Side-chain substitutions in a minibinder designed against NuoE

The target is NADH-quinone oxidoreductase subunit NuoE.

Target sequence: MAIEQILKNYHNENGNIISILQDIQDHYNFLPSYVLNLISRELKIPLSKIYSVATFYTQFSFNEKGKHIITVCDGTACHVKGGPLLRDYISTQLGIHPGETTEDKLFSLEEVSCLGCCAIAPVMIIDDKIHGSLTVRKVNKILNTVKKSEAAEEGSQ

Starting binder sequence: PFHFEEEMRMIHNKEEARLAYRRLLRMLERKKRLFKESGDKEYEEDVEDIEIFLDYLEKKFGVN

This is the structural model for those sequences.
């Protein structure tokens, strides 16, 4: 469906590669390699040109991201206050390392060098909300609340 | 009171995790009994924290 509409819209495509990639990312939330291969074949755009444009612009992602992105700080102030322990706990509970996404696509884990929130360290961001003064107990509650909310949504169909 | 982060710092491998797991199961039983006898919520919080830590040890080191 989405691919067919993209193909219809972009039969004259040399000036439209950025728009094609934007439409792909709006639909899929990333640039799946199989979609890029199909677009390359059907619109007769060299795959190398597609990837050159896609890698030049930072807005494009080649990795599927989870619905909830957890960002933890690994800066010096967070490190002293137990940030690495929280990262380790989160990684263990989700079964992923930083930069990875869970198999059910619910969570991605990311690290940044500084969140600018050292006064309330250790901190994490999830769903655009900053959670500070974290302990393992608080993190456990936050993760379980998100998991319960997702289970309720999935079962409501 | 139980301090999850301090325990994490003390455990670096599966053998240490196995020994800690056995110790913490006994501590868990003791804290449950103390809560039952006194009603003191500090013991109930310790029970919750120890249970969270035991689950963490199982997932990280494969001990039980």
């Amino acid at each position: 469906m989405a691919i067919e509409q993209i193909l219809k819209n972009y039969h004259n495509e040399n000036g439209n590669i950025i728009s094609i990639l934007q439409d792909i990312q709006d639909h899929y939330n990333f640039l799946p390699s199989y979609v890029l291969n199909l677009i390359s074949r059907e619109l007769k755009i060299p795959l190398s040109k597609i990837y050159s444009v896609a890698t030049f612009y930072t807005q494009f992602s080649f990795n599927e991201k989870g619905k909830h992105i957890i960002t933890v700080c690994d800066g010096t102030a967070c490190h002293v206050k137990g940030g690495p322990l929280l990262r380790d706990y989160i990684s263990t509970q989700l079964g992923i390392h930083p930069g990875e996404t869970t198999e059910d696509k619910l969570f991605s884990l990311e690290e940044v060098s500084c969140l600018g929130c050292c006064a309330i360290a250790p901190v994490m961001i999830i769903d655009d909300k900053i959670h500070g003064s974290l302990t393992v107990r608080k993190v456990n509650k936050i993760l379980n609340t998100v998991k319960k909310s997702e289970a309720a949504e999935e079962g409501s169909q | 009171p139980f301090h999850f982060e301090e325990e994490m710092r003390m455990i670096h491998n599966k053998e240490e995790a196995r020994l800690a797991y056995r110790r913490l199961l006994r501590m868990l039983e003791r804290k449950k009994r103390l809560f039952k006898e006194s009603g003191d919520k500090e013991y109930e919080e310790d029970v919750e924290d120890i249970e969270i830590f035991l689950d963490y040890l199982e997932k990280k080191f494969g001990v039980n």

All structures and outcomes here are computed predictions, and none has been confirmed by experiment.

The first variant, Asp55→Asn, alters a residue on the binder's third helix that only grazes target Gln93. The prediction is essentially unchanged, and the starting design remains the running best. Asn55 forms a hydrogen bond to Gln93, but this contact apparently adds little.

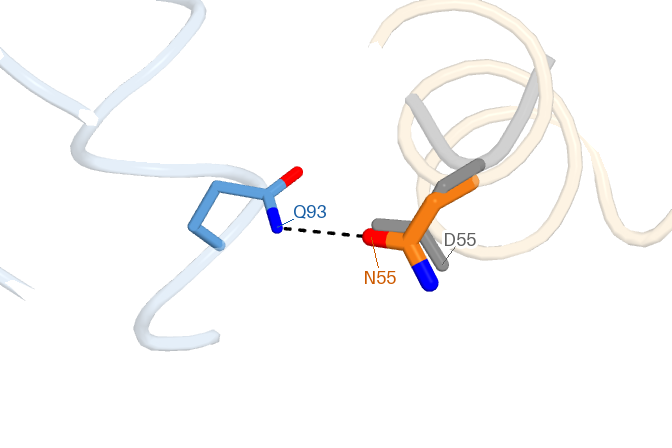
Asp55→Asn beside target Gln93, with the old side chain in gray, the new one in orange and the target in blue. Here and below, any dashes link polar atoms that lie close in one sampled model; the text goes by what most predictions agree on, which may be fewer bonds.

Met8→Arg replaces a first-helix side chain that rests against target Leu85 and Asp88. The variant comes out far behind in the prediction. It has no reliable placement on the target, probably because a charged group is a poor replacement for methionine against leucine, even with an aspartate nearby.

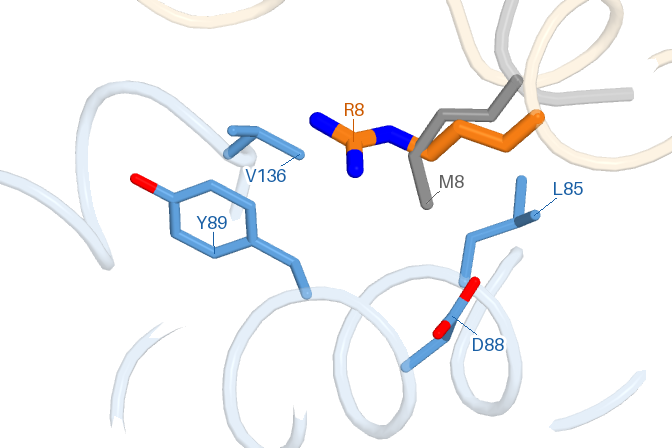
Met8→Arg superposed on the earlier pose, with target Leu85, Asp88, Tyr89 and Val136.

Lys59→Asp reverses the charge of a third-helix residue in marginal contact with target Thr92 and Gln93. The substitution is expected to hurt. The binding mode becomes uncertain; a short carboxylate may offer little packing surface here and may be repelled by target Asp88.

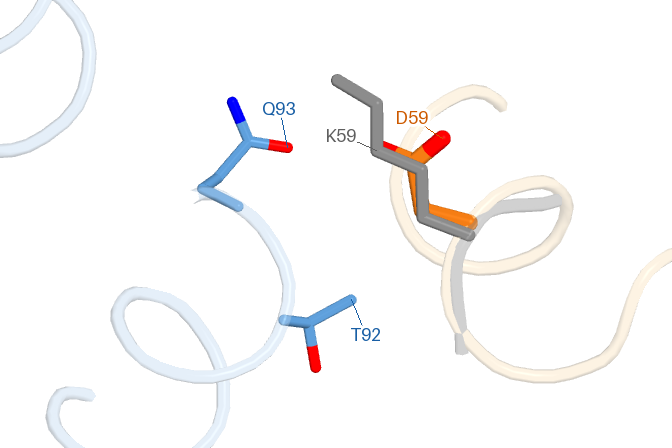
Lys59→Asp with target Thr92 and Gln93.

In Tyr56→Lys, the original third-helix residue hydrogen-bonds to target Asp88 and lies against Tyr89 and Thr92. The change is predicted to diminish binding sharply. No dependable complex emerges, which suggests that a flexible cation cannot stand in for a broad ring with a well-placed hydroxyl.

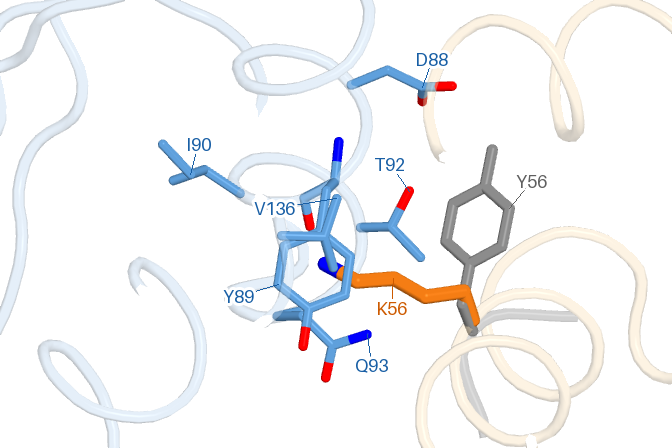
Tyr56→Lys superposed on the earlier pose, with target residues including Asp88, Tyr89 and Thr92.

One helical turn along, Lys60→Asn replaces a side chain that leans on target Asp88 and forms a salt bridge with it. This variant is far inferior by the score. Its position on the target is unresolved, plausibly because asparagine has neither the charge nor the reach for that bridge.

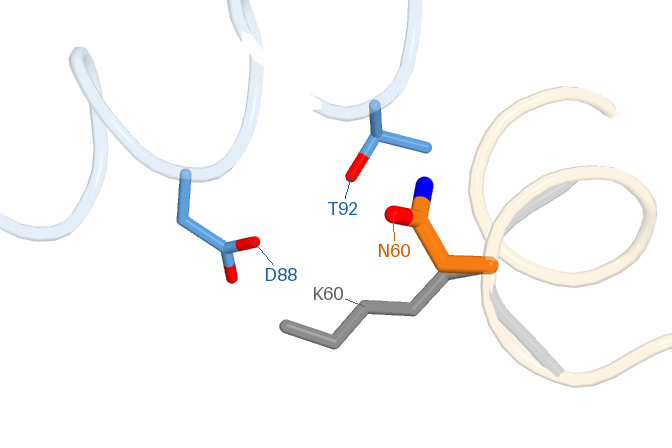
Lys60→Asn superposed on the earlier pose, with target Asp88 and Thr92.

Glu5→Pro falls in the first helix, where the glutamate touches target Leu85 and hydrogen-bonds to the backbone of Val136. It is expected to hurt severely. The binder no longer docks convincingly. Proline cannot supply the glutamate's hydrogen bond and, lacking a backbone amide hydrogen, may also distort the helix.

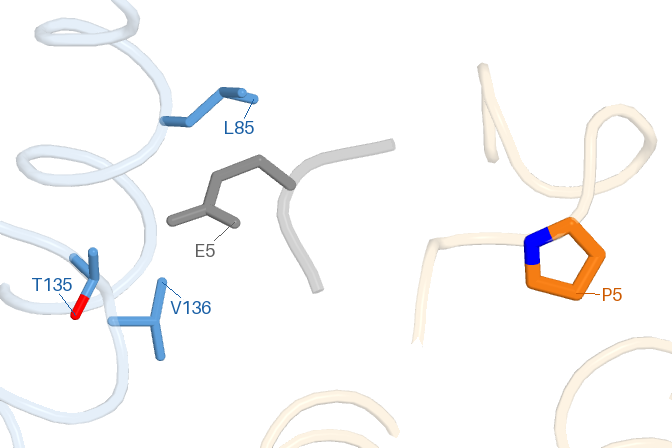
Glu5→Pro superposed on the earlier pose, with target Leu85, Thr135 and Val136.

Arg9→Lys changes another first-helix residue lying against target Leu85. The variant comes out about level with the running best and is not retained. Lys9 keeps the contact, so the aliphatic stem common to both residues may matter more than the charged tip.

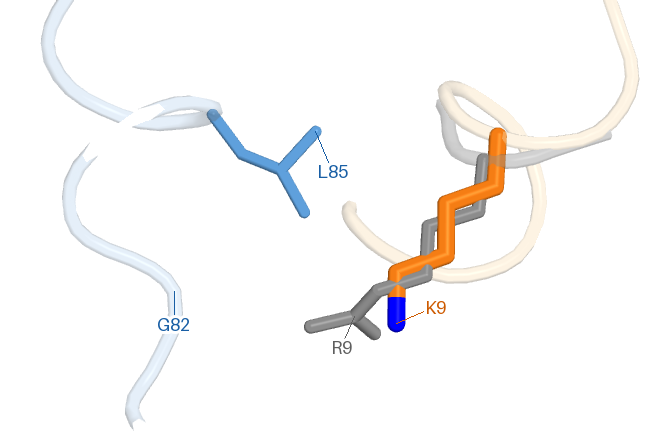
Arg9→Lys with target Gly82 and Leu85.

Lys59→Leu returns to the lysine that brushes target Thr92 and Gln93. It is predicted to boost binding, and the variant becomes the running best. Leu59 settles against Gln93, and a nonpolar side chain with good helix propensity seems to suit this site better than lysine or aspartate. Shifts elsewhere may contribute: binder Glu48 and Ile52 now touch target Arg137, with Glu48 also forming a salt bridge, while binder Lys60 loses its packing against target Asp88 but keeps the charge pair.

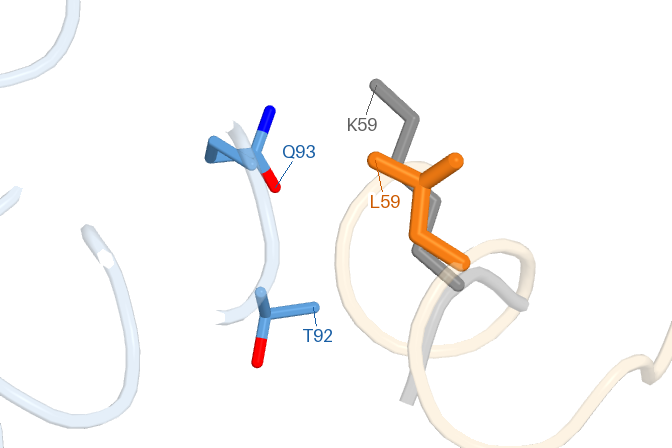
Lys59→Leu with target Thr92 and Gln93.

Phe4→Met/Glu48→Trp/Ile52→Thr/Lys60→Trp is built on the Leu59 design. There, first-helix Phe4 touches target Tyr89 and Val136, Ile52 touches target Tyr89, Arg137 and Asn140, and Glu48 and Lys60 pair with target Arg137 and Asp88, respectively. The combination comes out far behind in the prediction and cannot be placed with confidence. Trading two salt bridges for bulky rings while making position 52 smaller and more polar is a plausible cause, although the effects cannot be separated.

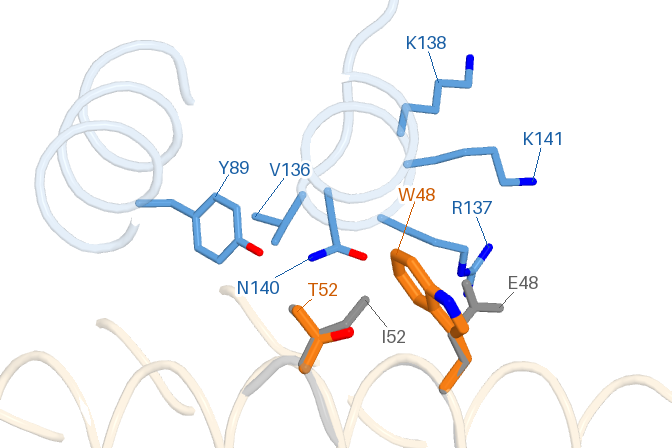
Ile52→Thr/Glu48→Trp superposed on the earlier pose, with target residues including Tyr89, Arg137, Asn140 and Lys141.

Arg9→Lys/Asp49→Leu/Ile52→Val/Asp55→Ser also spans the first and third helices. Asp49 forms a salt bridge with target Arg137, Ile52 lies among target Tyr89, Arg137 and Asn140, Arg9 meets target Leu85, and Asp55 skims target Gln93. Binding is predicted to diminish greatly, and no well-defined pose remains. Since Arg9→Lys alone is neutral in the starting design, the likelier causes lie in the third helix, particularly the lost charge at 49 and the smaller side chain at 52.

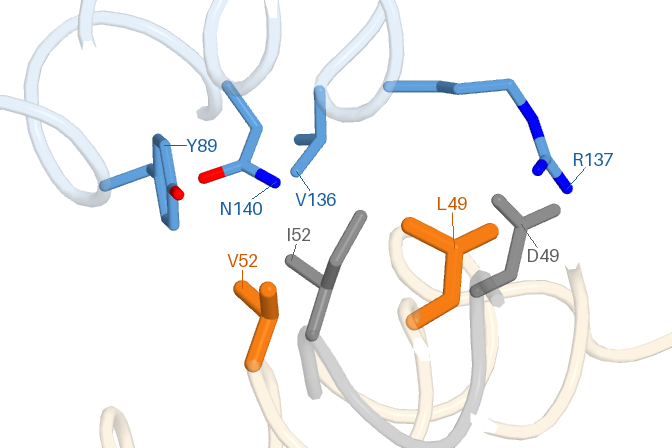
Ile52→Val/Asp49→Leu with target Tyr89, Val136, Arg137 and Asn140.

Asn13→Thr alters a binder loop residue with no persistent target contact. The prediction hardly moves, and the running best stands. Thr13 likewise stays clear of the target, which probably explains the indifference.

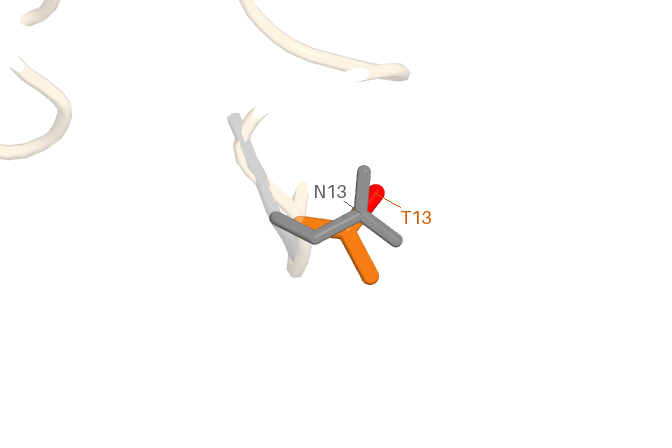
Asn13→Thr, with no target residue near enough to draw.

Ser38→Thr lies in the second helix, where the serine does not steadily engage the target. The variant is about equal by the score and is set aside. Threonine gains no contact, and its extra methyl group appears to be tolerated.

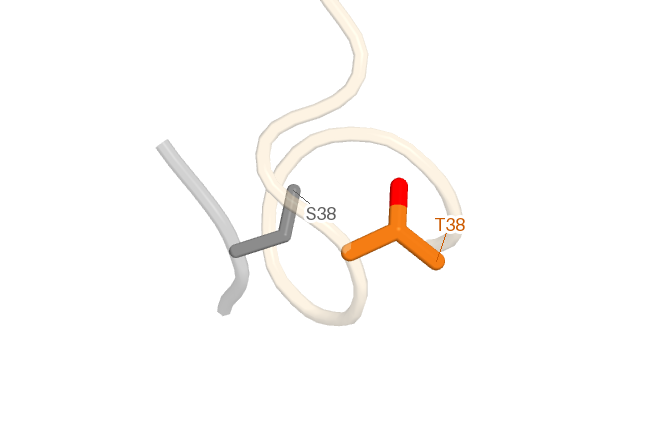
Ser38→Thr, with no target residue within drawing range.

Lys60→Asn now recurs in the Leu59 design, where the lysine's only contact is its salt bridge to target Asp88. Once again it is expected to hurt badly. The binder loses its defined placement, supporting the inference that the charge pair is what counts at this position.

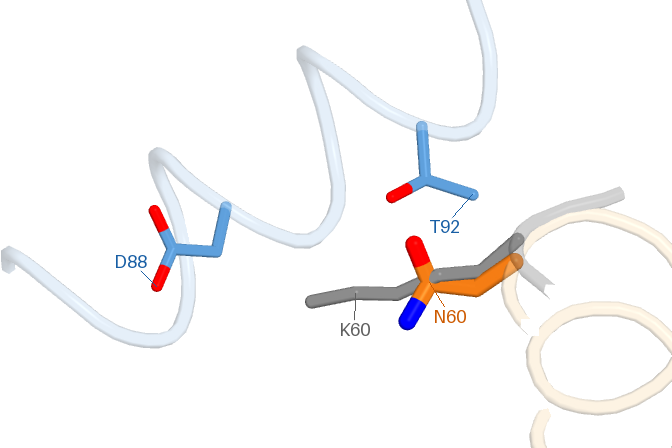
Lys60→Asn superposed on the pose of the earlier design, beside target Asp88 and Thr92.

Phe4→Met/Asn13→Thr/Arg30→Glu/Ser38→Thr changes the ring that touches target Tyr89 and Val136, together with three loop and second-helix residues lacking stable target contacts. The variant comes out ahead in the prediction, and all four substitutions enter the running best. Met4 retains only the Val136 contact, and the other three remain off the interface. Binder Tyr56 gains packing against target Asp88, while binder Glu48 loses its salt bridge to target Arg137. These contacts do not clearly explain the gain. Both threonine substitutions are neutral alone, but neither Met4 nor Glu30 is tested in isolation, so the credit belongs to the set.

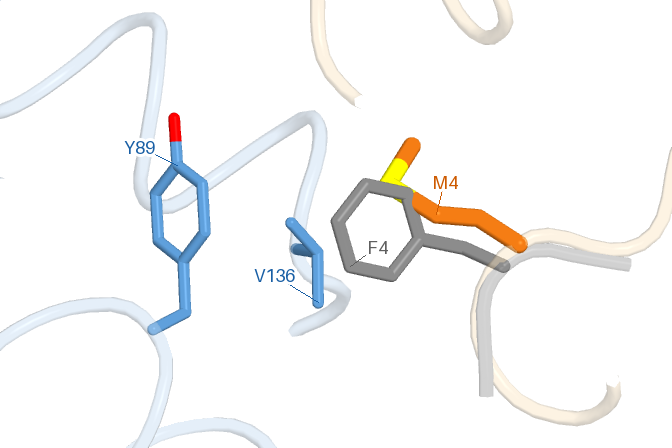
Phe4→Met with target Tyr89 and Val136.

Ile52→Val, now on its own, trims one carbon from the side chain that meets target Tyr89, Arg137 and Asn140. The result is inferior by the score. Val52 reaches only Tyr89, and binder Glu48 loses both its packing against target Arg137 and a salt bridge to target Lys141. The bulk of isoleucine seems necessary to span the two target helices here.

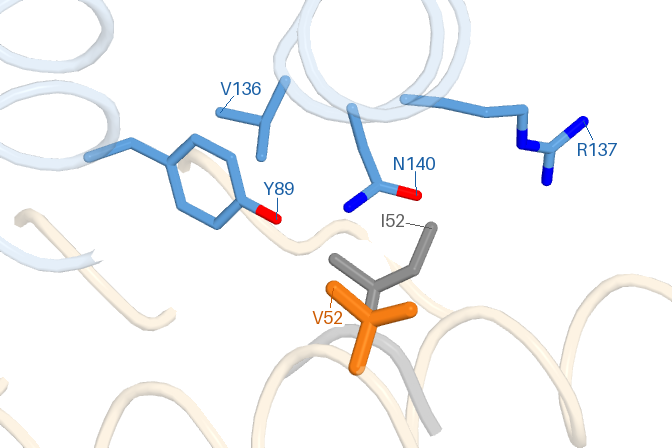
Ile52→Val with target Tyr89, Val136, Arg137 and Asn140.

Glu45→Arg reverses the charge of a third-helix residue resting against target Arg137. The substitution is expected to help and is carried forward. Arg45 still lies against Arg137, bringing like charges close together. Binder Glu48 regains its salt bridge to Arg137 and gives up the one to target Lys141, and neither Glu48 nor Ile52 now packs against Arg137. Arginines can stack when nearby carboxylates offset their charge, which may apply here, but the contacts alone do not account for the improvement.

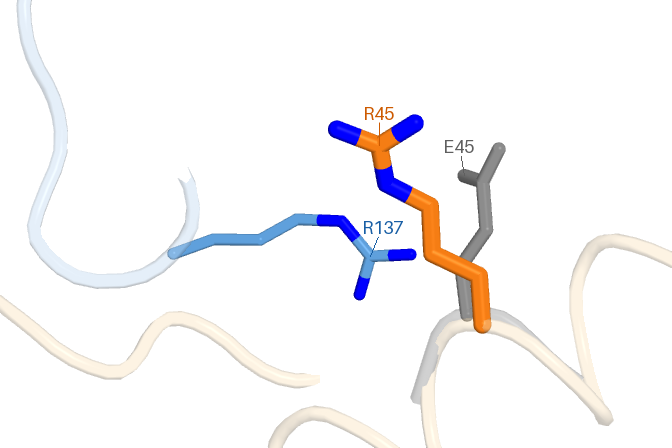
Glu45→Arg with target Arg137.

The best design overall carries Phe4→Met/Asn13→Thr/Arg30→Glu/Ser38→Thr/Glu45→Arg/Lys59→Leu. It comes out far ahead of the starting design in the prediction, and its interface is modelled with confidence.

Final binder sequence: PFHMEEEMRMIHTKEEARLAYRRLLRMLEEKKRLFKETGDKEYERDVEDIEIFLDYLELKFGVN

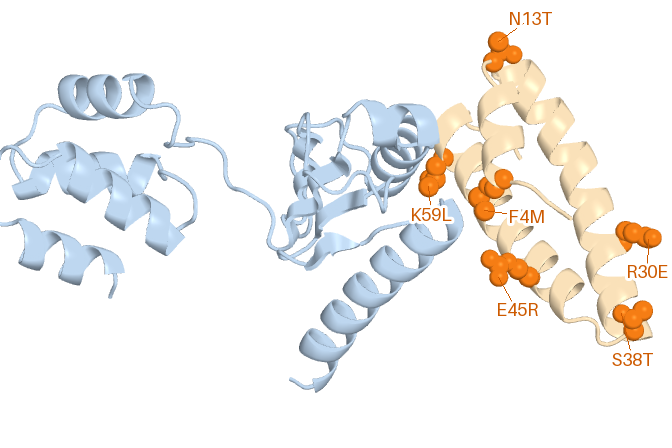
The final complex, with the target in pale blue, the binder in pale orange and the side chains that differ from the start as orange spheres.

The predictions favor a binder whose third helix holds target Asp88 through a tyrosine at 56 and a long cation at 60, with the tyrosine ring also covering target Tyr89 and Thr92. On the same helix they prefer isoleucine at 52, against target Tyr89 and Asn140, and leucine at 59, against target Gln93. Around target Arg137, the best design keeps acidic residues at 48 and 49, although neither is varied alone, and arginine is preferred to glutamate at 45. The first helix covers target Leu85 and Val136, with nonpolar methionine at 8 and a glutamate at 5 that hydrogen-bonds to the target backbone. Position 4 accommodates phenylalanine or methionine, 9 arginine or lysine, and 55 aspartate or asparagine. The predictions disfavor proline at 5, a cation in place of Met8 or Tyr56, a smaller side chain at 52, aspartate at 59 and a short, neutral residue at 60.